Target, an Hpt domain-containing protein from Pseudoxanthomas: MKMGREQTPPYPVLAALLGGDGRKMRSILRVFHLSVSKDIEAIEQAAARGQWFVVLRLAHRISIGCRQIGEERMAEELISDVVSAIECARTGAGSFARQFRGARHGLIQVLNLAEAYAAADELDSVA

Starting antibody Fv: VH: EVQLVQSGAEVKKPGASVKVSCKASGFTVPDYKMHWVRQRPGQGLEWIGWIYPARSSTMFDPKFQGKARITVDASISTAYLELSRLRSDDTAVYYCSRTQFLYWGQGTLVTVSS VL: AVVMTQTPLSLPVTLGQPASISCKSSQSDPSRKGKSLINWFQQRPGQSPKRLIYLASNRSSGVPDRFSGSGSGTDFTLKISRVEAEDLGVYYCWQIFYITYTFGQGTKLEIK

Folding the sequences together gives this model.
């Protein structure tokens, strides 16, 4: 019989890929956080220069990372939102930055969760 | 082991500036957000801002925008908080902390008085 | 701006009895997996804060199981099932909202 309340493990997709190795999961999530943070800024810089192929390439890279950690919905929404934001910018219907704001917010939410999990055992591993 | 060691107490006059240091060890400083938090006498914690050195980016609580500046010298693993145009209500203990506030410096008392 | 409101601000307790602390945020910003990014600190007198709970309900390692966190949306609770003398201090909730951080005012836990 189980005792007390259970905590649902975060990132079940990543855990299945890594056999539940918490240290590897946290390391991968830290790398994911660093990489995606960099790519978000790179997207905004490339968009400011009208480099739409670069924007799509960066968005695709982020979406792959999101799927690997189990953020499937964010991966799909990111590609859709970036394509729409490019179209708005190219047709003059709006700015890329304004149209991308929702996706940027969603990515930041994904990053905040990854950061919280990746940090969870640092104090816990000190003997 | 992760450690954050801060510079010593400061006494300043209104209108002056102060720069508090936070020397880090046990981790690769550019890979982590470094926070500054203050605690005024008898009051709670107030987040000032963070720096993410690998991204060369900062963010501040609006009330500190333009008053606080946060920098890192990665070559000596040291973060800095600089506060300008000090007033008496800036008297507080100033803490540095790392990502998710898991590790804290010992605090630096900054006293602003005439 | 996000405001975190804790109640009560002062909580006198009898050792061995339960304690409950409320934290309410003016806005919600949950993770995409429905997890709330609410954390709870304990700050003992003269010490730096120590994290007790992360992601609303996860205990940090080494934190006794008499501490529990719960809640969702904008309403969160820290409970201590049986208060011990070492639990004296101030308890803070804090939240990441987008890219900024907000602390509650703190709740001082004191023994009657």
């Amino acid at each position: 019989m189980k005792m007390g309340r259970e905590q649902t493990p975060p990132y079940p997709v990543l855990a299945a890929l890594l056999g539940g190795d918490g240290r590897k999961m946290r390391s991968i999530l830290r790398v994911f956080h660093l990489s995606v943070s960099k790519d978000i800024e790179a997207i905004e810089q490339a968009a400011a220069r009208g480099q739409w192929f670069v924007v799509l390439r960066l968005a695709h890279r982020i979406s792959i990372g999101c799927r690997q950690i189990g953020e499937e919905r964010m991966a799909e929404e990111l590609i859709s939102d970036v394509v729409s934001a490019i179209e708005c910018a190219r047709t003059g219907a709006g700015s890329f930055a304004r149209q991308f704001r929702g996706a940027r917010h969603g990515l930041i939410q994904v990053l905040n969760l990854a950061e919280a999990y990746a940090a969870a055992d640092e104090l816990d591993s000190v003997a | 082991e992760v450690q954050l060691v801060q510079s010593g107490a400061e006494v300043k006059k209104p209108g002056a500036s102060v720069k508090v240091s936070c020397k880090a060890s046990g981790f690769t400083v550019p890979d982590y957000k470094m926070h500054w938090v203050r605690q005024r006498p008898g009051q709670g914690l107030e987040w000032i801002g963070w720096i993410y050195p690998a991204r060369s980016s900062t963010m501040f609580d609006p009330k500190f925008q333009g008053k606080a500046r946060i920098t890192v010298d990665a070559s000596i693993s040291t973060a800095y908080l600089e506060l300008s145009r000090l007033r008496s209500d800036d008297t507080a203990v100033y803490y540095c902390s790392r990502t998710q506030f898991l590790y804290w410096g010992q605090g630096t008392l900054v006293t602003v008085s005439s | 701006a996000v405001v975190m409101t804790q109640t009560p601000l002062s909580l006198p307790v009898t050792l061995g009895q339960p304690a409950s602390i409320s934290c309410k945020s003016s806005q919600s910003d949950p993770s995409r997996k429905g997890k709330s990014l609410i954390n709870w600190f304990q700050q003992r007198p003269g010490q730096s804060p120590k994290r007790l709970i992360y992601l609303a309900s996860n205990r940090s390692s080494g934190v006794p199981d008499r501490f529990s966190g719960s809640g969702s949306g904008t309403d969160f609770t820290l409970k201590i099932s049986r208060v011990e003398a070492e639990d004296l201090g101030v308890y803070y909730c804090w939240q990441i909202f987008y890219i900024t951080y907000t602390f509650g005012q703190g709740t001082k836990l004191e023994i009657k």

The site is largely helical. The heavy chain meets target Arg30 to Glu41 and reaches Glu115, while the light chain covers Ile108, Asn112 and Leu113. Antibody residues are marked heavy or light, unmarked residues are the target's, and numbering is sequential along each chain. All structures and outcomes here come from computation, and none from the bench. Each variant is compared with the template, the best design so far.

What does heavy K33H do in CDR-H1? It brings a large predicted loss. Heavy Lys33 forms a salt bridge with Glu115, which the shorter, mostly neutral histidine probably cannot replace. The variant has no reliable pose, so this remains an inference.

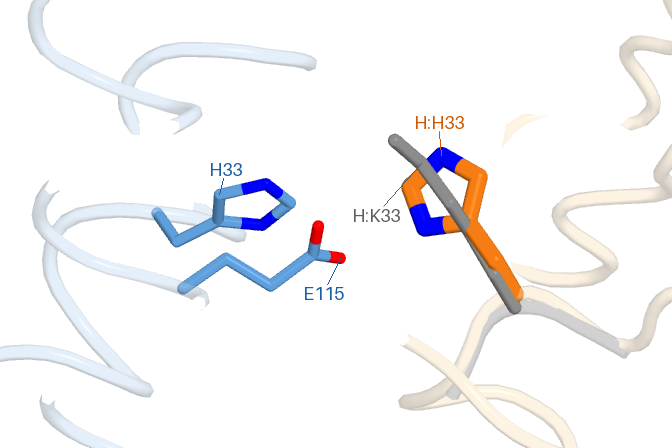
Heavy K33H is overlaid on the template's pose near target His33 and Glu115, with the old side chain gray, the new orange and target residues blue. Only one of the repeated predictions is pictured each time, with dashes for its possible hydrogen bonds; only those that persist from model to model count as bonds in the text.

How does light R32K fare in CDR-L1? Computed binding probably goes down. Light Arg32 touches Met74, Gly106 and Val110 and pairs with Glu77, but sits near the positive Arg73. Lysine may keep that repulsion while offering less contact, though its placement is uncertain.

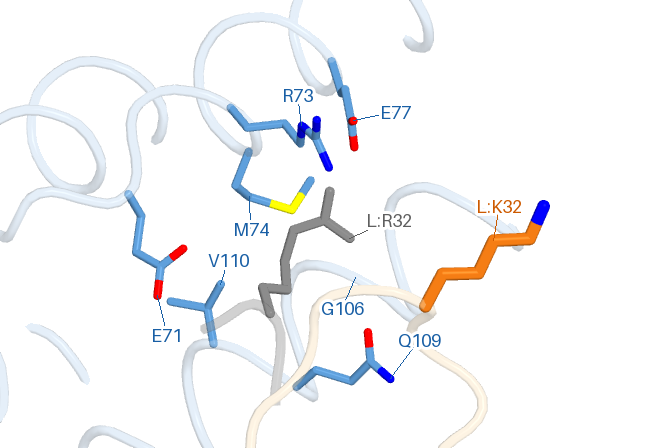
Light R32K is overlaid on the template's pose near target Arg73, Met74 and Glu77.

What follows from light S60D in CDR-L2? The result is a predicted loss. Light Ser60 only grazes Asp124, and an aspartate there could repel it. No dependable pose is available to confirm this.

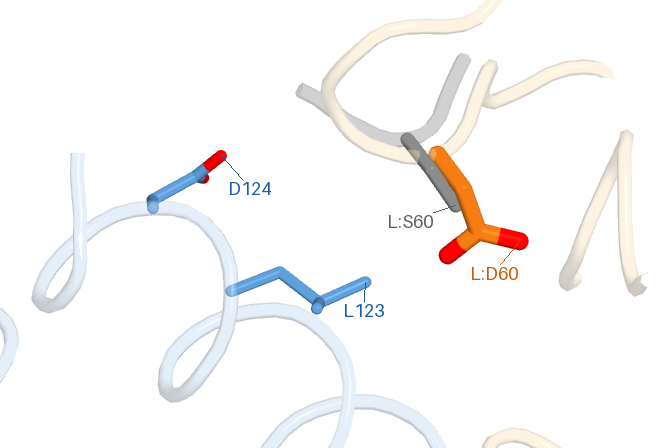
Light S60D appears beside target Leu123 and Asp124.

What happens when heavy D31I joins light S31V/S60N? Computed binding falls. In the template, heavy Asp31 rests on Leu34, light Ser31 on Leu113, and light Ser60 brushes Asp124. The variant cannot be placed with confidence, leaving the cause unresolved.

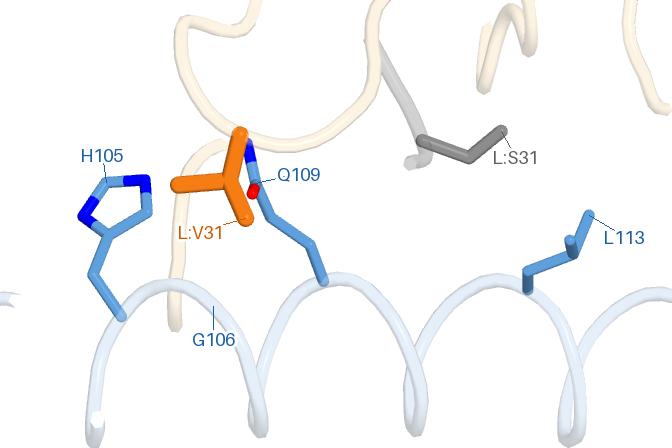
Light S31V is overlaid on the template's pose near target His105, Gln109 and Leu113.

What does light R32L do? It gives a large predicted gain and becomes the template. Leucine trades the arginine's contacts for packing against Gln109 and Leu113, plausibly helping by covering nonpolar surface and removing a positive charge near Arg73.

The pose also shifts. Heavy Gln100 hydrogen-bonds to the Asn112 backbone and heavy Tyr103 to Glu122, while light Lys33 pairs with Glu77. Heavy Lys33 loses its bridge to Glu115, so that bridge is dispensable in this pose.

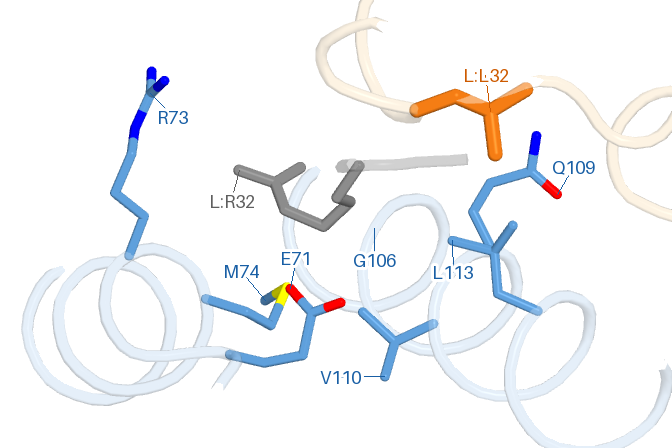
Light R32L is shown with target Arg73, Gln109 and Leu113.

How does light L37F/R59K/Y98F, spanning the light CDRs, compare? Computed binding goes down. Both phenylalanines add contact with Gln109, but light Phe98 lacks the hydroxyl for the tyrosine's hydrogen bond to Arg104. Light Lys59 gives up a faint contact with Gln7, and light Asp29 loses its bonds to His105 and Gln109. The added packing may not repay these polar losses.

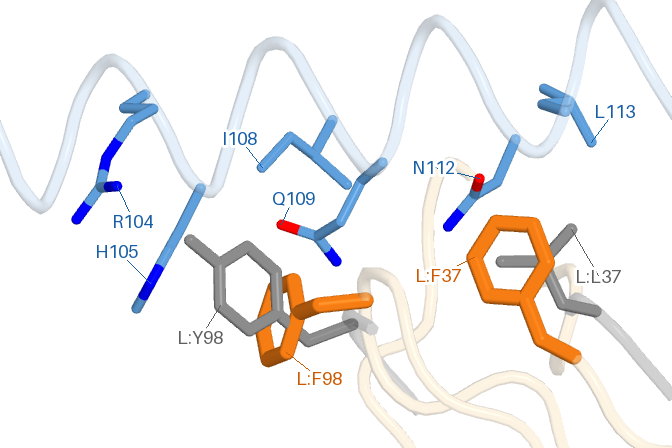
Light L37F/Y98F is shown with target Arg104, Gln109, Asn112 and Leu113.

What comes of light L32Y? A large predicted loss follows. Tyrosine hydrogen-bonds to Glu71 and touches Gln109 and Val110, but gives up leucine's contact with Leu113. The pose moves, breaking the bonds from heavy Gln100 to Asn112 and heavy Tyr103 to Glu122. The ring seems to fit this template's arrangement poorly.

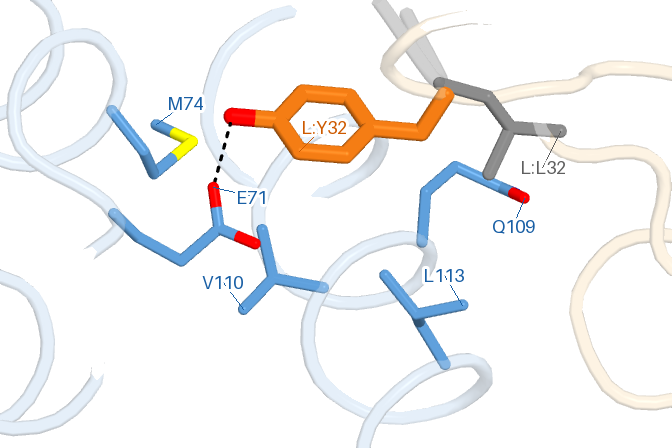
Light L32Y appears among target Glu71, Gln109, Val110 and Leu113.

What about heavy T99A with light S31P/L55E? Computed binding drops sharply, and no trustworthy pose emerges. In the template, heavy Thr99 touches Glu115, light Ser31 skims His105 and Gln109, and light Leu55 lies against Pro10, Leu113 and Ala116. A charge on that nonpolar patch could be costly, as could proline's constraint on CDR-L1, but the effects cannot be separated.

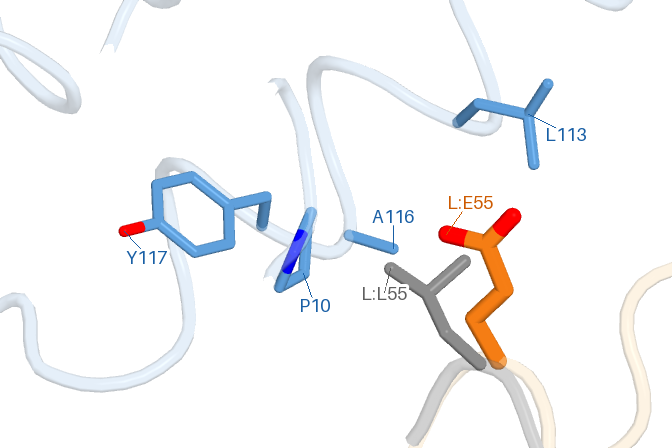
Light L55E is overlaid on the template's pose near target Pro10, Leu113 and Ala116.

How does light L32F fare? The predicted loss is large. Phenylalanine keeps Leu113 and trades Gln109 for Val110, while heavy Gln100 loses its bond to Asn112 and light Lys33 its bridge to Glu77. Hydrophobicity alone appears insufficient, and shape probably matters too.

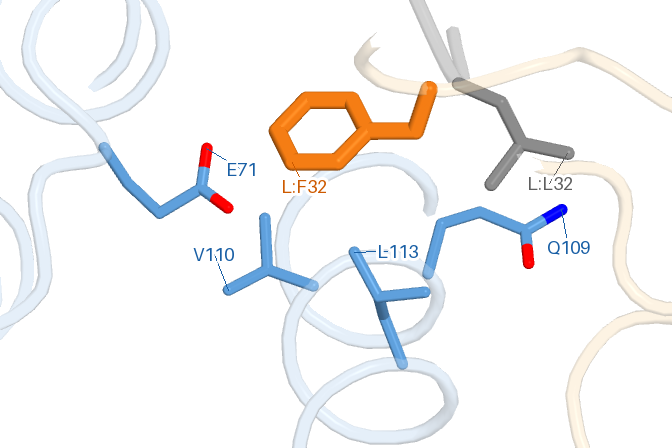
Light L32F is shown with target Gln109, Val110 and Leu113.

What does light N58S/R59W/S61H do in CDR-L2? Computed binding declines. Light Ser58 lets go of Pro10, while two marginal positions gain contact: light Trp59 lies along Arg5 to Gln7, and light His61 against Leu123 and Asp124. The hydrogen bonds from heavy Gln100 and heavy Tyr103 to Asn112 and Glu122 disappear, perhaps outweighing this peripheral packing.

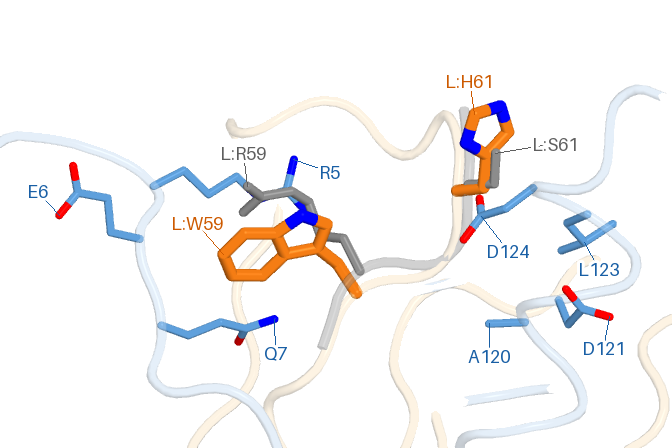
Light R59W/S61H appears with target Arg5, Gln7, Leu123 and Asp124.

What happens with heavy R55W and light Y54M/Y98H? They produce a large predicted loss. Heavy Trp55 touches Ser37 and Ile108 but forfeits the arginine's bridge to Glu41. Light Met54, in the framework, keeps Ala116 while losing Tyr117 and Ala120, and light His98 bonds to His105 instead of Arg104. The pose shifts as well, and no single mutation can be blamed.

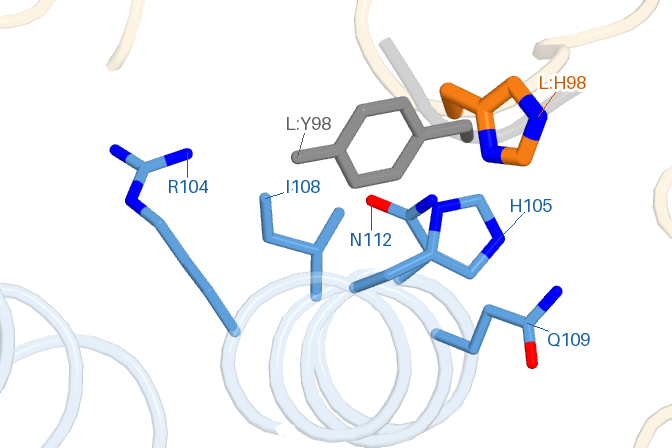
Light Y98H is shown with target Arg104, His105 and Asn112.

How does heavy T99N with light L37T/Y98V compare? Computed binding falls steeply. In a shifted pose, heavy Asn99 meets Ala119 instead of Glu115. Light Thr37 leaves Asn112 and scarcely reaches Leu113, while light Val98 keeps its backbone bond to Asn112 but loses Arg104 and Ile108. The smaller light side chains probably cover this helix less well.

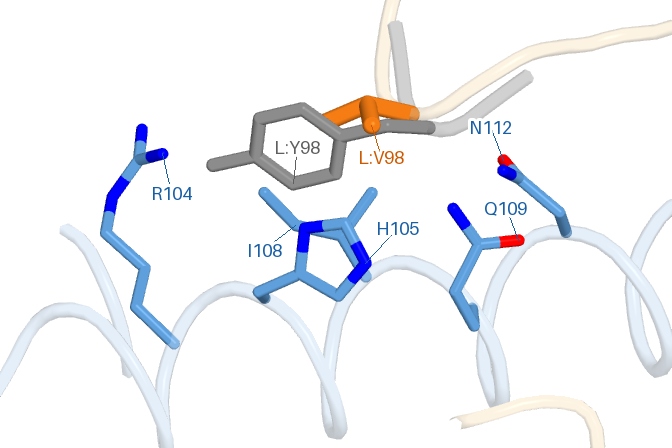
Light Y98V appears beside target His105, Ile108 and Asn112.

What follows from heavy R55A with light L32Y/I96Q? Computed binding goes up, and this variant becomes the template. Heavy Ala55 surrenders the Glu41 bridge and sits against Ser37 and Lys38. Light Gln96, in CDR-L3, hydrogen-bonds to Asn112, which isoleucine could only touch. Light Tyr32 bonds to Glu71 and now retains Leu113, and the shifted pose restores heavy Lys33's bridge to Glu115.

Since light L32Y alone is a large predicted loss, one or both companions must compensate, possibly by letting the ring settle differently.

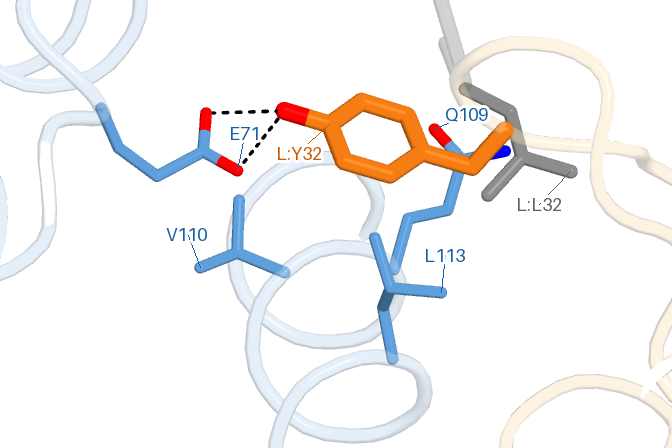
Light L32Y is shown with target Glu71, Gln109, Val110 and Leu113.

What comes of heavy S57M/Y103F with light Y32Q? The outcome is a large predicted loss. Heavy Met57 loses the serine's contact with Glu41, and heavy Phe103 touches Glu122 and Leu123 without the hydrogen bond to the Glu122 backbone. Light Gln32 merely brushes Gln109, where tyrosine covers a broad patch. Any of these could contribute.

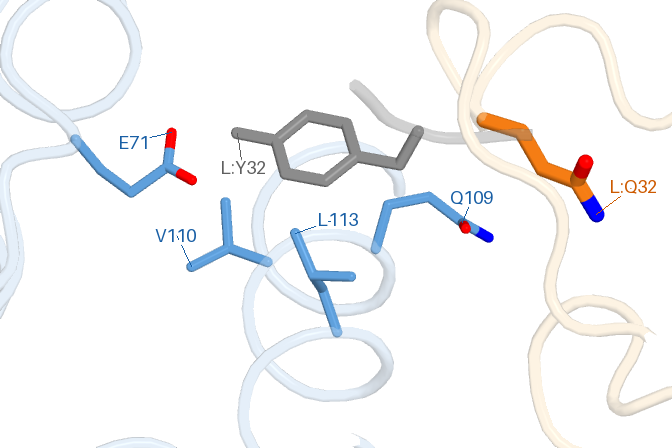
Light Y32Q appears among target Glu71, Gln109, Val110 and Leu113.

The best design carries heavy R55A and light R32Y/I96Q, a large predicted gain over the start, with a confidently modelled interface: VH: EVQLVQSGAEVKKPGASVKVSCKASGFTVPDYKMHWVRQRPGQGLEWIGWIYPAASSTMFDPKFQGKARITVDASISTAYLELSRLRSDDTAVYYCSRTQFLYWGQGTLVTVSS VL: AVVMTQTPLSLPVTLGQPASISCKSSQSDPSYKGKSLINWFQQRPGQSPKRLIYLASNRSSGVPDRFSGSGSGTDFTLKISRVEAEDLGVYYCWQQFYITYTFGQGTKLEIK

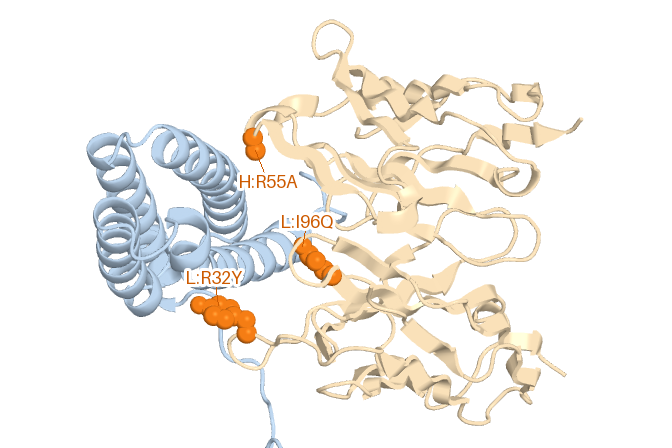
The final complex shows the target in pale blue and the antibody in pale orange, with side chains that differ from the start as orange spheres.

For this target, the predictions favor nonpolar cover around Ile108, Leu113 and Ala116, supplied by light Tyr98, light Ile99 and light Leu55. Light position 32 does best uncharged and against both Gln109 and Leu113, either as leucine or as tyrosine accompanied by heavy Ala55 and light Gln96. Polar partners complete the modelled interface: light Gln96 for Asn112, heavy Lys33 for Glu115, heavy Tyr52 for His33, light Lys33 for Glu71, and heavy Arg98 with heavy Tyr103 for Glu122.

The predictions disfavor histidine at heavy 33, an acid beside Asp124, and an aromatic replacing light Leu32 on its own. Less certainly, because those mutations come in groups, they argue against shrinking light 37 and 98 or putting a charge at light 55.